User: Which surface does this nanobody cover on its target, a ChrR cupin-like domain-containing protein from Laceyella? Here are the sequences.

Target: MNRIYLIRRNERDYIQVGSGVSMSYLRKEADEYSLVLKMEPGSRFPMHGHHGGEQIYVVNGRVKIGQFELNEGDYFFTPFNHTQTLETEEGCNLLVCSAKKVDSAHHFSQAETTA

Starting nanobody: QVQLVESGGGLVQAGGSLTLSCVASGRTSDISVIGWFRQAPGKEREFVAAILDVFGATNYADSVKGRFTISRDDAKNTVYLQMNSLKPEETAVYYCAAIVRPKAHLREEYVDYWGQGTQVTVSS

Modelled complex:
């Protein structure tokens, strides 16, 4: 969709993607996406990186991503093909956006080996 | 544009298994959710299963949970529906369906592309 649009908070269309975890798309154009991930208290979600990785912003609540604890307003980046477990005790809402693939064929192959 | 081609339908005994395939071609990167509907004779077309582009999240109709599994092979642009413990009432034409808008629910009114359908017949 190549035009200005607005999605009100109450117009979000959530679908369950895990136990106590739901998502709503905000944008989807080919490999580009933005979505809200809603996690209920006590939920866990194994998030597998997509294409160029994910940008994660904590809209509200608290979330543990792997060994990192994030609070409201924190930003987290995970590269392509990383799996990170998201955990929340209190619940949270996260903005999750695709990252642009910083890529050549050579770089893409090395990104899969992870540090 | 997206084209969807189903295969794998046929005749199977009650309690048996069958795997359907849906090969997607064209602008397949635009697909946000893809899955299956079915239509039994004289009935409305109904949702069976879907798989989202992101996270590989799956959703099933209550009537097939635990017996059917949807999966995909991105290298082949193919979505599979593994159907186990089939019942005679599951005799229907099965349709592959895709949405290319930012929708996560595979609802019939949002479907942008349909396959031709493949017949599944479950003998009692």
């Amino acid at each position: 969709m190549n035009r200005i649009y607005l999605i009100r908070r109450n117009e979000r269309d959530y679908i369950q993607v895990g136990s106590g975890v739901s998502m709503s798309y905000l944008r989807k154009e080919a490999d580009e996406y933005s979505l809200v991930l809603k996690m209920e208290p006590g939920s866990r979600f194994p998030m597998h990186g997509h294409h160029g990785g994910e940008q994660i912003y904590v809209v509200n609540g608290r979330v543990k991503i792997g060994q990192f604890e994030l609070n409201e307003g924190d930003y987290f980046f995970t590269p392509f093909n990383h799996t990170q477990t998201l955990e929340t005790e209190e619940g949270c809402n996260l903005l999750v956006c695709s990252a642009k693939k910083v890529d050549s064929a050579h770089h893409f192959s090395q990104a899969e080996t992870t540090a | 544009q997206v084209q969807l081609v189903e295969s794998g339908g046929g005749l199977v005994q009650a309690g048996g298994s069958l795997t359907l395939s849906c090969v997607a071609s064209g602008r397949t990167s635009d697909i946000s959710v893809i899955g299956w509907f079915r239509q039994a004779p004289g009935k409305e077309r109904e949702f069976v299963a879907a798989i989202l582009d992101v996270f590989g999240a799956t959703n099933y109709a209550d009537s097939v949970k635990g017996r059917f599994t949807i999966s995909r092979d991105d290298a082949k642009n193919t979505v599979y529906l593994q159907m186990n413990s089939l019942k005679p009432e599951e005799t229907a034409v099965y349709y592959c369906a895709a949405i290319v808008r930012p929708k996560a629910h595979l609802r019939e009114e949002y479907v942008d592309y349909w396959g031709q359908g493949t017949q599944v017949t479950v003998s009692s």

Expert: It covers several strands and their neighboring loops, mostly near the target's N-terminus. The structures are models, so every effect on binding is computed rather than measured. Numbering runs sequentially along each chain, not by an antibody scheme.

The nanobody's CDR1 lies against target Tyr25, Lys28 and Ala30. CDR2 reaches Lys28 and a largely hydrophobic patch that includes Met23, Leu35, Phe45 and Met47, while CDR3 meets Asp13, Tyr14, Ile15 and Tyr25. The starting nanobody is the working design until a mutant outperforms it.

User: Is binding diminished when the nanobody carries leucine 52 to glutamine and phenylalanine 55 to lysine?

Expert: Yes, predicted binding is greatly diminished. In CDR2, Leu52 rests on target Ile15 and Met23, and Phe55 on Met23, Leu35, Phe45 and Met47. The mutant has no reliable modeled position. Polar side chains, especially a charged lysine, may suit those greasy surroundings poorly, but the two effects cannot be separated.

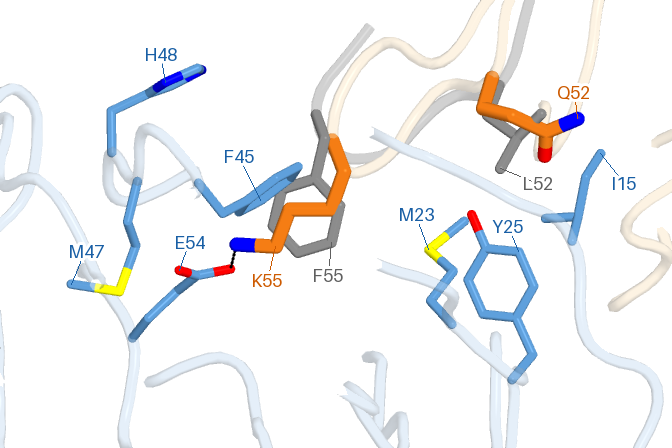
Leucine 52 to glutamine and phenylalanine 55 to lysine, with old side chains gray, new ones orange, and target residues including Ile15, Met23 and Phe45 blue. Only one of the repeated predictions is pictured each time, with dashes for its possible hydrogen bonds; the description keeps to bonds found in a majority of the models.

User: Is binding worse or better with valine 54 to tyrosine plus histidine 105 to isoleucine?

Expert: Much worse, as modeled. Val54 in CDR2 sits against target Met23, Tyr25 and Tyr33, while His105 in CDR3 hydrogen-bonds to Asp13 and the Tyr14 backbone. The mutant's placement is uncertain. Tyrosine may be too bulky, and isoleucine's side chain cannot form those bonds.

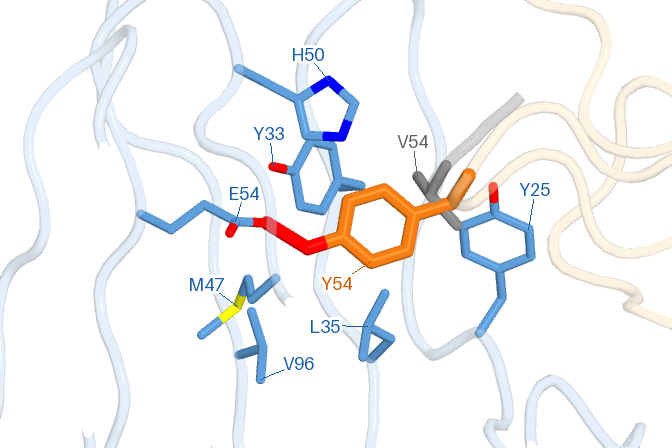
Valine 54 to tyrosine, with target Tyr25, Tyr33 and Leu35.

User: Weaker or stronger: the binder with leucine 52 to tryptophan and phenylalanine 55 to tyrosine?

Expert: Weaker, by prediction. Trp52 keeps leucine's partners and adds target Tyr25. Tyr55 gains Val17 and a hydrogen bond to Glu54 but loses Met47. Elsewhere, the nanobody's Asp53, Ala57 and Ala104 each give up some packing, so the larger side chains may shift the fit at their neighbors' expense.

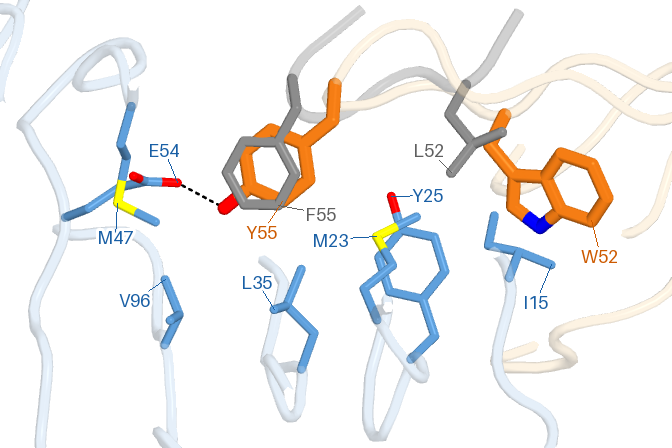
Leucine 52 to tryptophan and phenylalanine 55 to tyrosine, with target Met23, Tyr25 and Glu54.

User: Does aspartate 53 to threonine diminish binding?

Expert: Yes, it is expected to. Asp53 in CDR2 forms a salt bridge with target Lys28, which neutral threonine cannot replace. The new contacts are unresolved, but as the only mutation here, it suggests that the charge pair helps hold the loop.

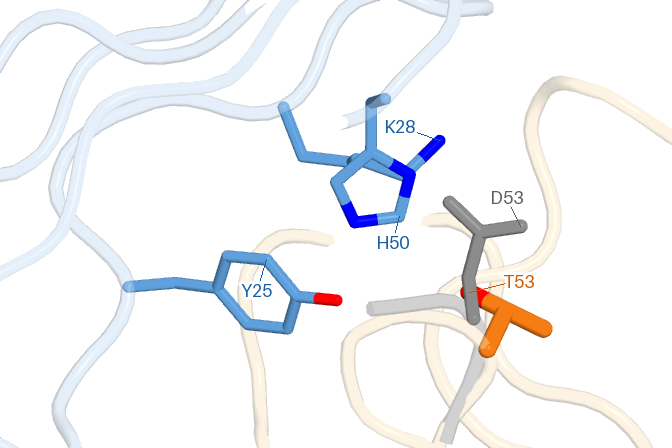
Aspartate 53 to threonine, with target Tyr25, Lys28 and His50.

User: Is binding worse or better with phenylalanine 55 to tryptophan and histidine 105 to leucine?

Expert: Far worse in the predictions, which find no dependable arrangement for the pair. Tryptophan may overfill the hydrophobic pocket that holds Phe55, and leucine gives up histidine's hydrogen bonds at target Asp13 and Tyr14. Either could be responsible.

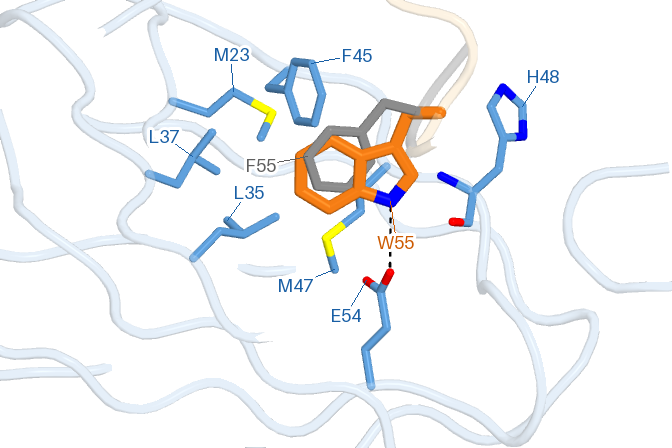
Phenylalanine 55 to tryptophan, with target Leu35, Phe45 and Met47.

User: Weaker or stronger with aspartate 30 to tyrosine and leucine 52 to phenylalanine?

Expert: Weaker, as computed. Asp30 in CDR1 only grazes target Lys28 and Ala30, whereas Leu52 lies on Ile15 and Met23. Two added rings might crowd the interface, though the mutant is placed too uncertainly to show that.

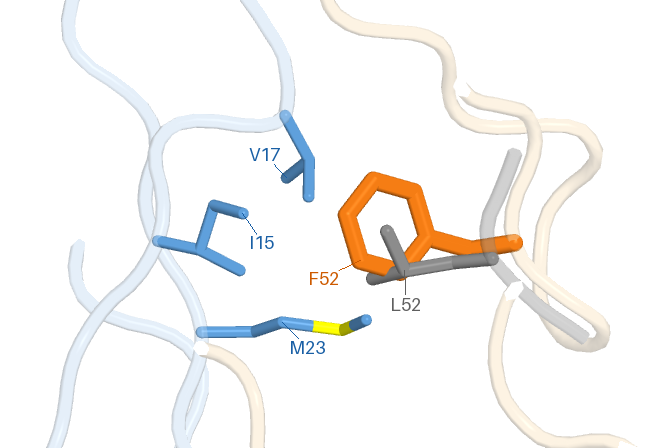
Leucine 52 to phenylalanine, with target Ile15, Val17 and Met23.

User: Is binding diminished in the mutant with phenylalanine 55 to isoleucine and asparagine 59 to leucine?

Expert: Yes, modeled binding drops. Isoleucine stays hydrophobic but may fill the pocket less well than a flat ring. Asn59, also in CDR2, touches target Ile15, which seems a reasonable neighbor for leucine. Without a trustworthy complex, the cause stays open.

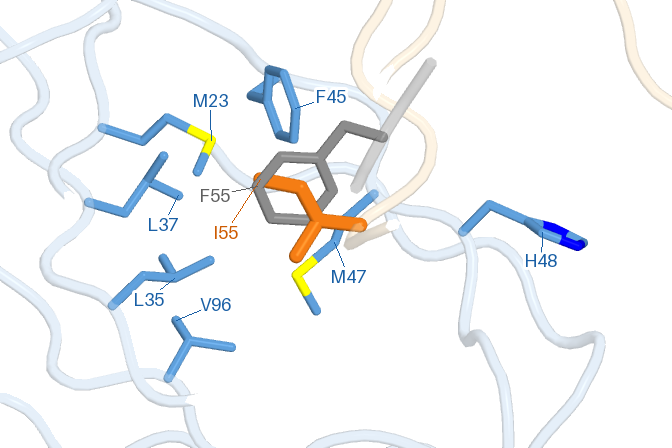
Phenylalanine 55 to isoleucine, with target Met23, Leu35 and Phe45.

User: Worse or better with aspartate 30 to serine and histidine 105 to tyrosine?

Expert: The prediction is worse, with no settled binding position. Serine removes a charge that has little contact with the target. Tyrosine is longer than histidine and may miss its hydrogen bonds to target Asp13 and Tyr14, though neither mutation is isolated.

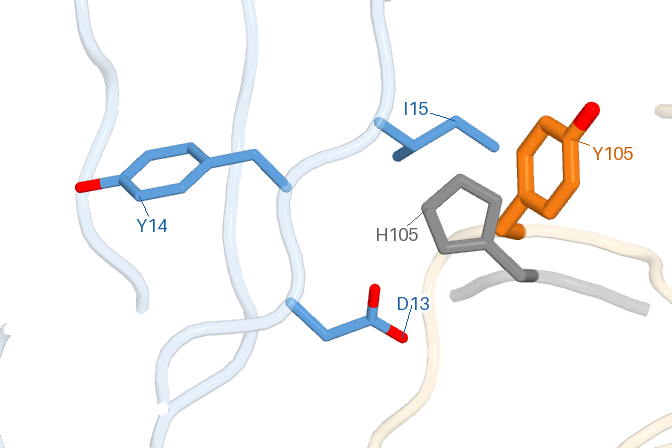
Histidine 105 to tyrosine, with target Asp13, Tyr14 and Ile15.

User: Weaker or stronger with asparagine 59 to tyrosine and alanine 104 to valine?

Expert: Predicted to be weaker. Asn59 and CDR3's Ala104 both touch target Ile15, and Ala104 also meets Tyr25. Enlarging both could crowd Ile15, but the model cannot place this mutant confidently, and the pair says little about either mutation alone.

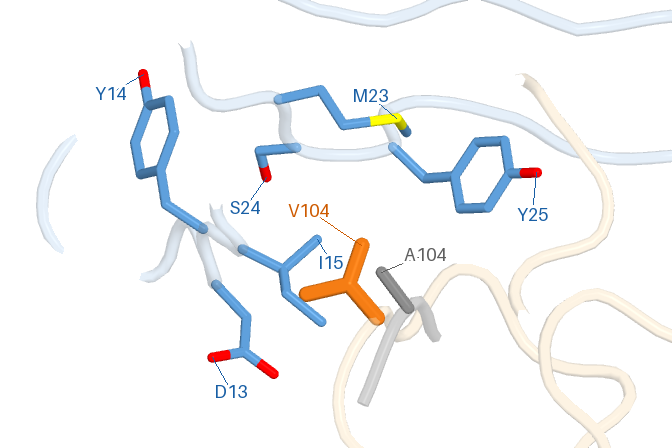
Alanine 104 to valine, with target Ile15, Met23 and Tyr25.

User: Is binding diminished by serine 29 to glycine together with leucine 52 to glutamate?

Expert: No, predicted binding is enhanced, and this becomes the working design. In CDR1, Gly29 keeps serine's backbone hydrogen bond to target Lys28 and trades packing on Ala30 for a backbone-to-backbone bond with Asp31. Glu52 leaves Ile15, stays on Met23 and hydrogen-bonds to Tyr25.

The backbones of the nanobody's Ile31 and Val54 also gain bonds, to target Lys28 and Tyr25 respectively. Glycine's flexibility may let CDR1 settle closer while glutamate engages the tyrosine hydroxyl, but the credit belongs to the pair.

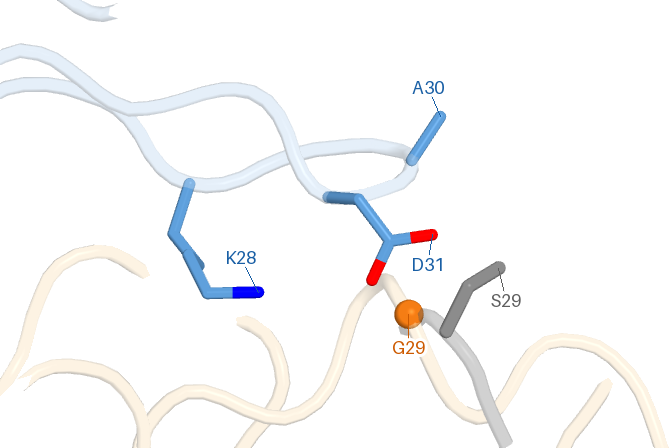
Serine 29 to glycine, with target Lys28, Ala30 and Asp31.

User: Is binding worse or better with arginine 101 to tryptophan?

Expert: Neither; it is about unchanged in the models, so Arg101 stays. This CDR3 arginine has no consistent partner, whereas tryptophan spreads over target Met1, Tyr5 and Tyr25 through Glu29, hydrogen-bonding to the Lys28 backbone. However, the nanobody's Gly29 and Asp30 lose bonds to target Asp31 and Ala30, which may cancel the gain.

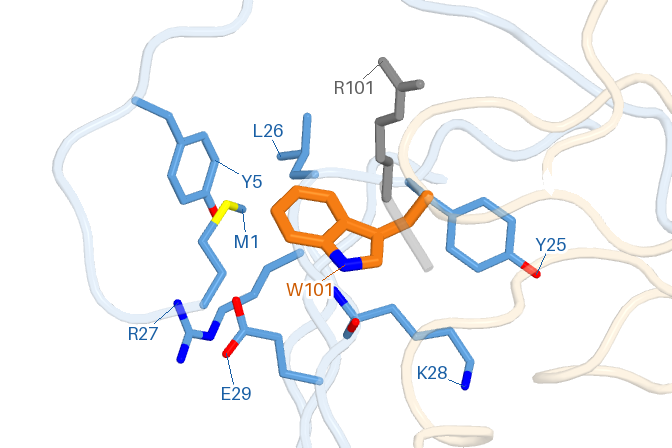
Arginine 101 to tryptophan, with target Met1, Tyr5 and Tyr25 through Glu29.

User: Weaker or stronger with arginine 27 to lysine and phenylalanine 55 to proline?

Expert: Much weaker, by prediction, and no convincing complex emerges. Arg27 in CDR1 only brushes target Glu29 and Ala30, and lysine keeps its charge. Proline is the likelier culprit, since it constrains the backbone and removes the ring from target Val17, Met23, Leu35 and Phe45.

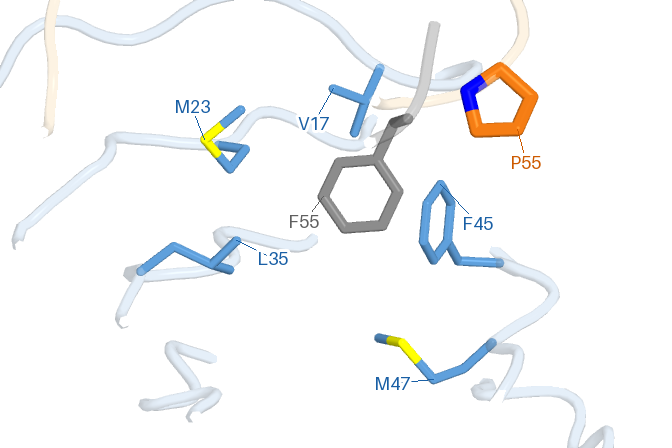
Phenylalanine 55 to proline, laid onto the earlier design's pose, with target Val17, Met23 and Phe45.

User: Is binding diminished with aspartate 53 to valine and phenylalanine 55 to arginine?

Expert: Yes, computed binding falls sharply. Valine cannot form the salt bridge to target Lys28, and arginine brings a charge to the hydrophobic pocket. The mutant's contacts are uncertain, but the result agrees with earlier replacements at both positions.

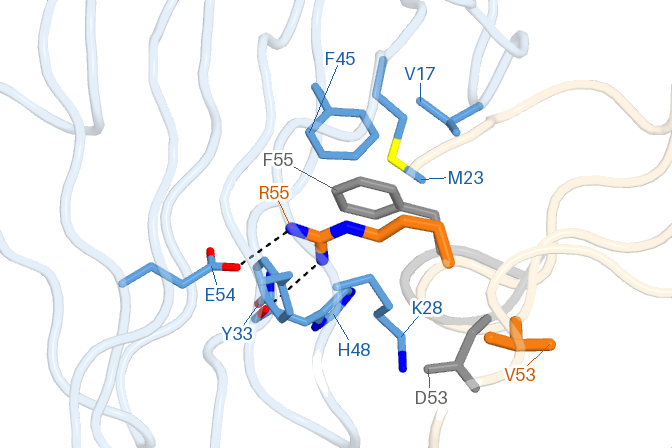
Aspartate 53 to valine and phenylalanine 55 to arginine, with target Met23, Lys28 and Phe45.

User: Worse or better with asparagine 59 to serine?

Expert: Neither; predicted binding is much the same, and the working design keeps asparagine. By now Asn59 only skims target Ile15, and the shorter serine has no lasting contact, so this position seems to contribute little.

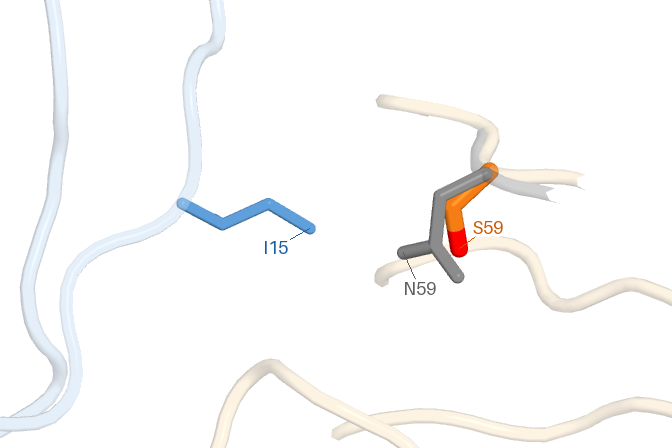
Asparagine 59 to serine, with target Ile15.

User: Weaker or stronger with alanine 104 to valine on its own?

Expert: Stronger, as modeled, and the mutation joins the working design. Alanine touches target Ile15 and Tyr25 and makes a backbone hydrogen bond to Asp13. Valine loses that bond but packs against Asp13, Tyr14, Ile15, Met23, Ser24 and Tyr25, apparently filling spare room with its two methyl groups. Its earlier setback may therefore reflect the accompanying Tyr59, or the absence of Gly29 and Glu52.

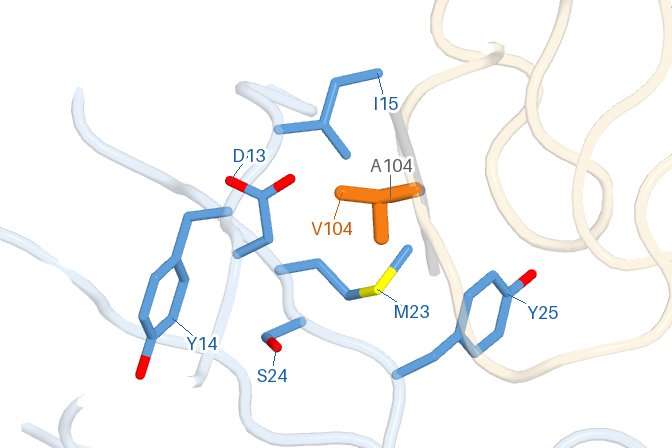
Alanine 104 to valine, with target Asp13 through Ile15 and Met23 through Tyr25.

User: Is binding diminished by aspartate 30 to glutamate plus histidine 105 to isoleucine?

Expert: Yes, it is predicted to be. In the working design, Asp30 hydrogen-bonds to the backbone of target Ala30. Glu30 loses that bond and puts its negative charge near target Glu29. Ile105 still touches Asp13 but loses Ile15 and the bond to the Tyr14 backbone, and the nanobody's Gly29 lets go of target Asp31. Repulsion and lost hydrogen bonds could both contribute.

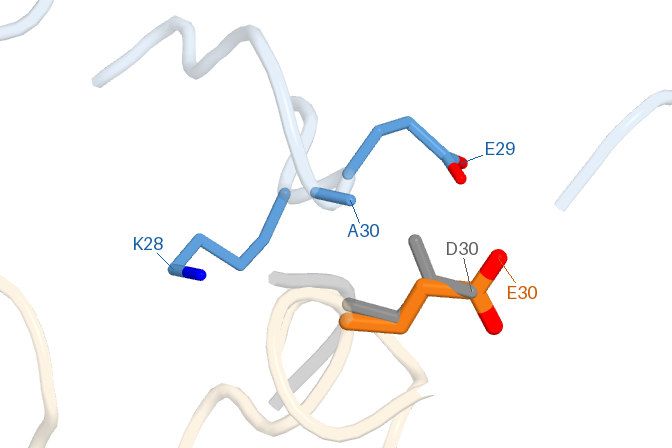
Aspartate 30 to glutamate, with target Lys28, Glu29 and Ala30.

User: Worse or better with valine 54 to threonine and arginine 101 to lysine?

Expert: Better, according to the models, and both are carried forward. Threonine is shaped much like valine and keeps its packing on target Tyr25 and Tyr33 and its backbone bond to Tyr25, while the new hydroxyl adds another hydrogen bond to Tyr25. Lys101 gives up the contact that arginine has by now with target Met1 and finds no stable partner. Threonine is the more plausible source of the gain, though it is not tested alone.

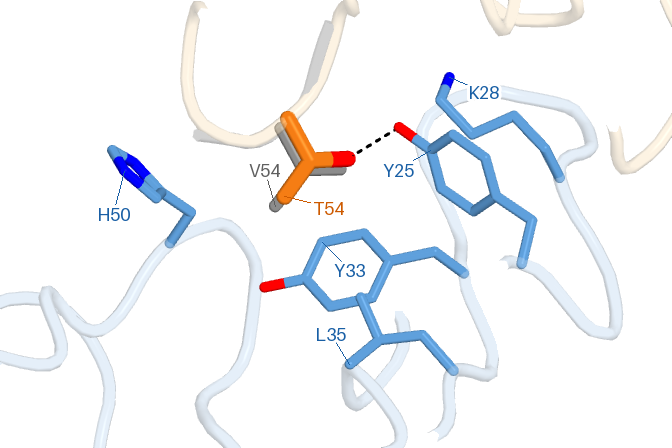
Valine 54 to threonine, with target Tyr25, Lys28 and Tyr33.

User: Which design is best overall?

Expert: That last mutant, which carries Gly29, Glu52, Thr54, Lys101 and Val104. It is predicted to bind far better than the starting nanobody, with moderate confidence in the modeled interface.

Final nanobody: QVQLVESGGGLVQAGGSLTLSCVASGRTGDISVIGWFRQAPGKEREFVAAIEDTFGATNYADSVKGRFTISRDDAKNTVYLQMNSLKPEETAVYYCAAIVKPKVHLREEYVDYWGQGTQVTVSS

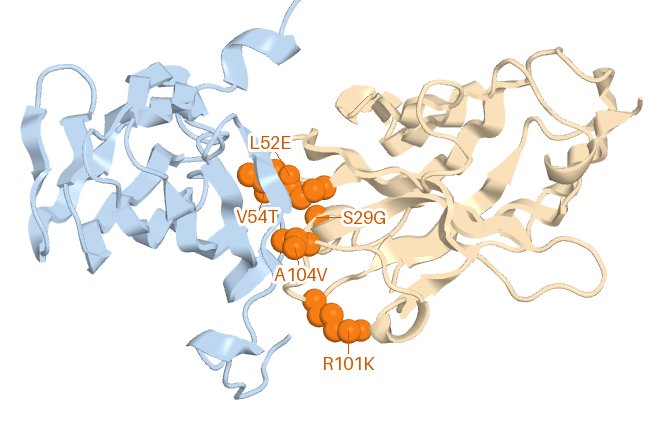
The whole final complex, with the target pale blue, the nanobody pale orange, and side chains that differ from the start as orange spheres.

User: What does this target want from a binder?

Expert: The predictions favor an acidic Asp53 facing target Lys28, and a modest hydrophobic Val104 against target Ile15, Met23 and Tyr25. Single mutations support both. They also favor Phe55 in the hydrophobic pocket and His105 bonding to the target's Tyr14 backbone: every mutant replacing either fares worse, though always with a second mutation present.

Around target Tyr25, the models prefer side chains that both pack and hydrogen-bond, as Glu52 and Thr54 do. In CDR1 they favor a flexible Gly29 and a short Asp30 along the target's Lys28 to Asp31 stretch. Nanobody positions 59 and 101 appear to carry little of the interface.

The predictions argue against losing the salt bridge, putting charge or proline at position 55, placing large rings at 52 or 54, and extending a negative charge toward target Glu29. Extra contact alone is not expected to help if it costs hydrogen bonds elsewhere.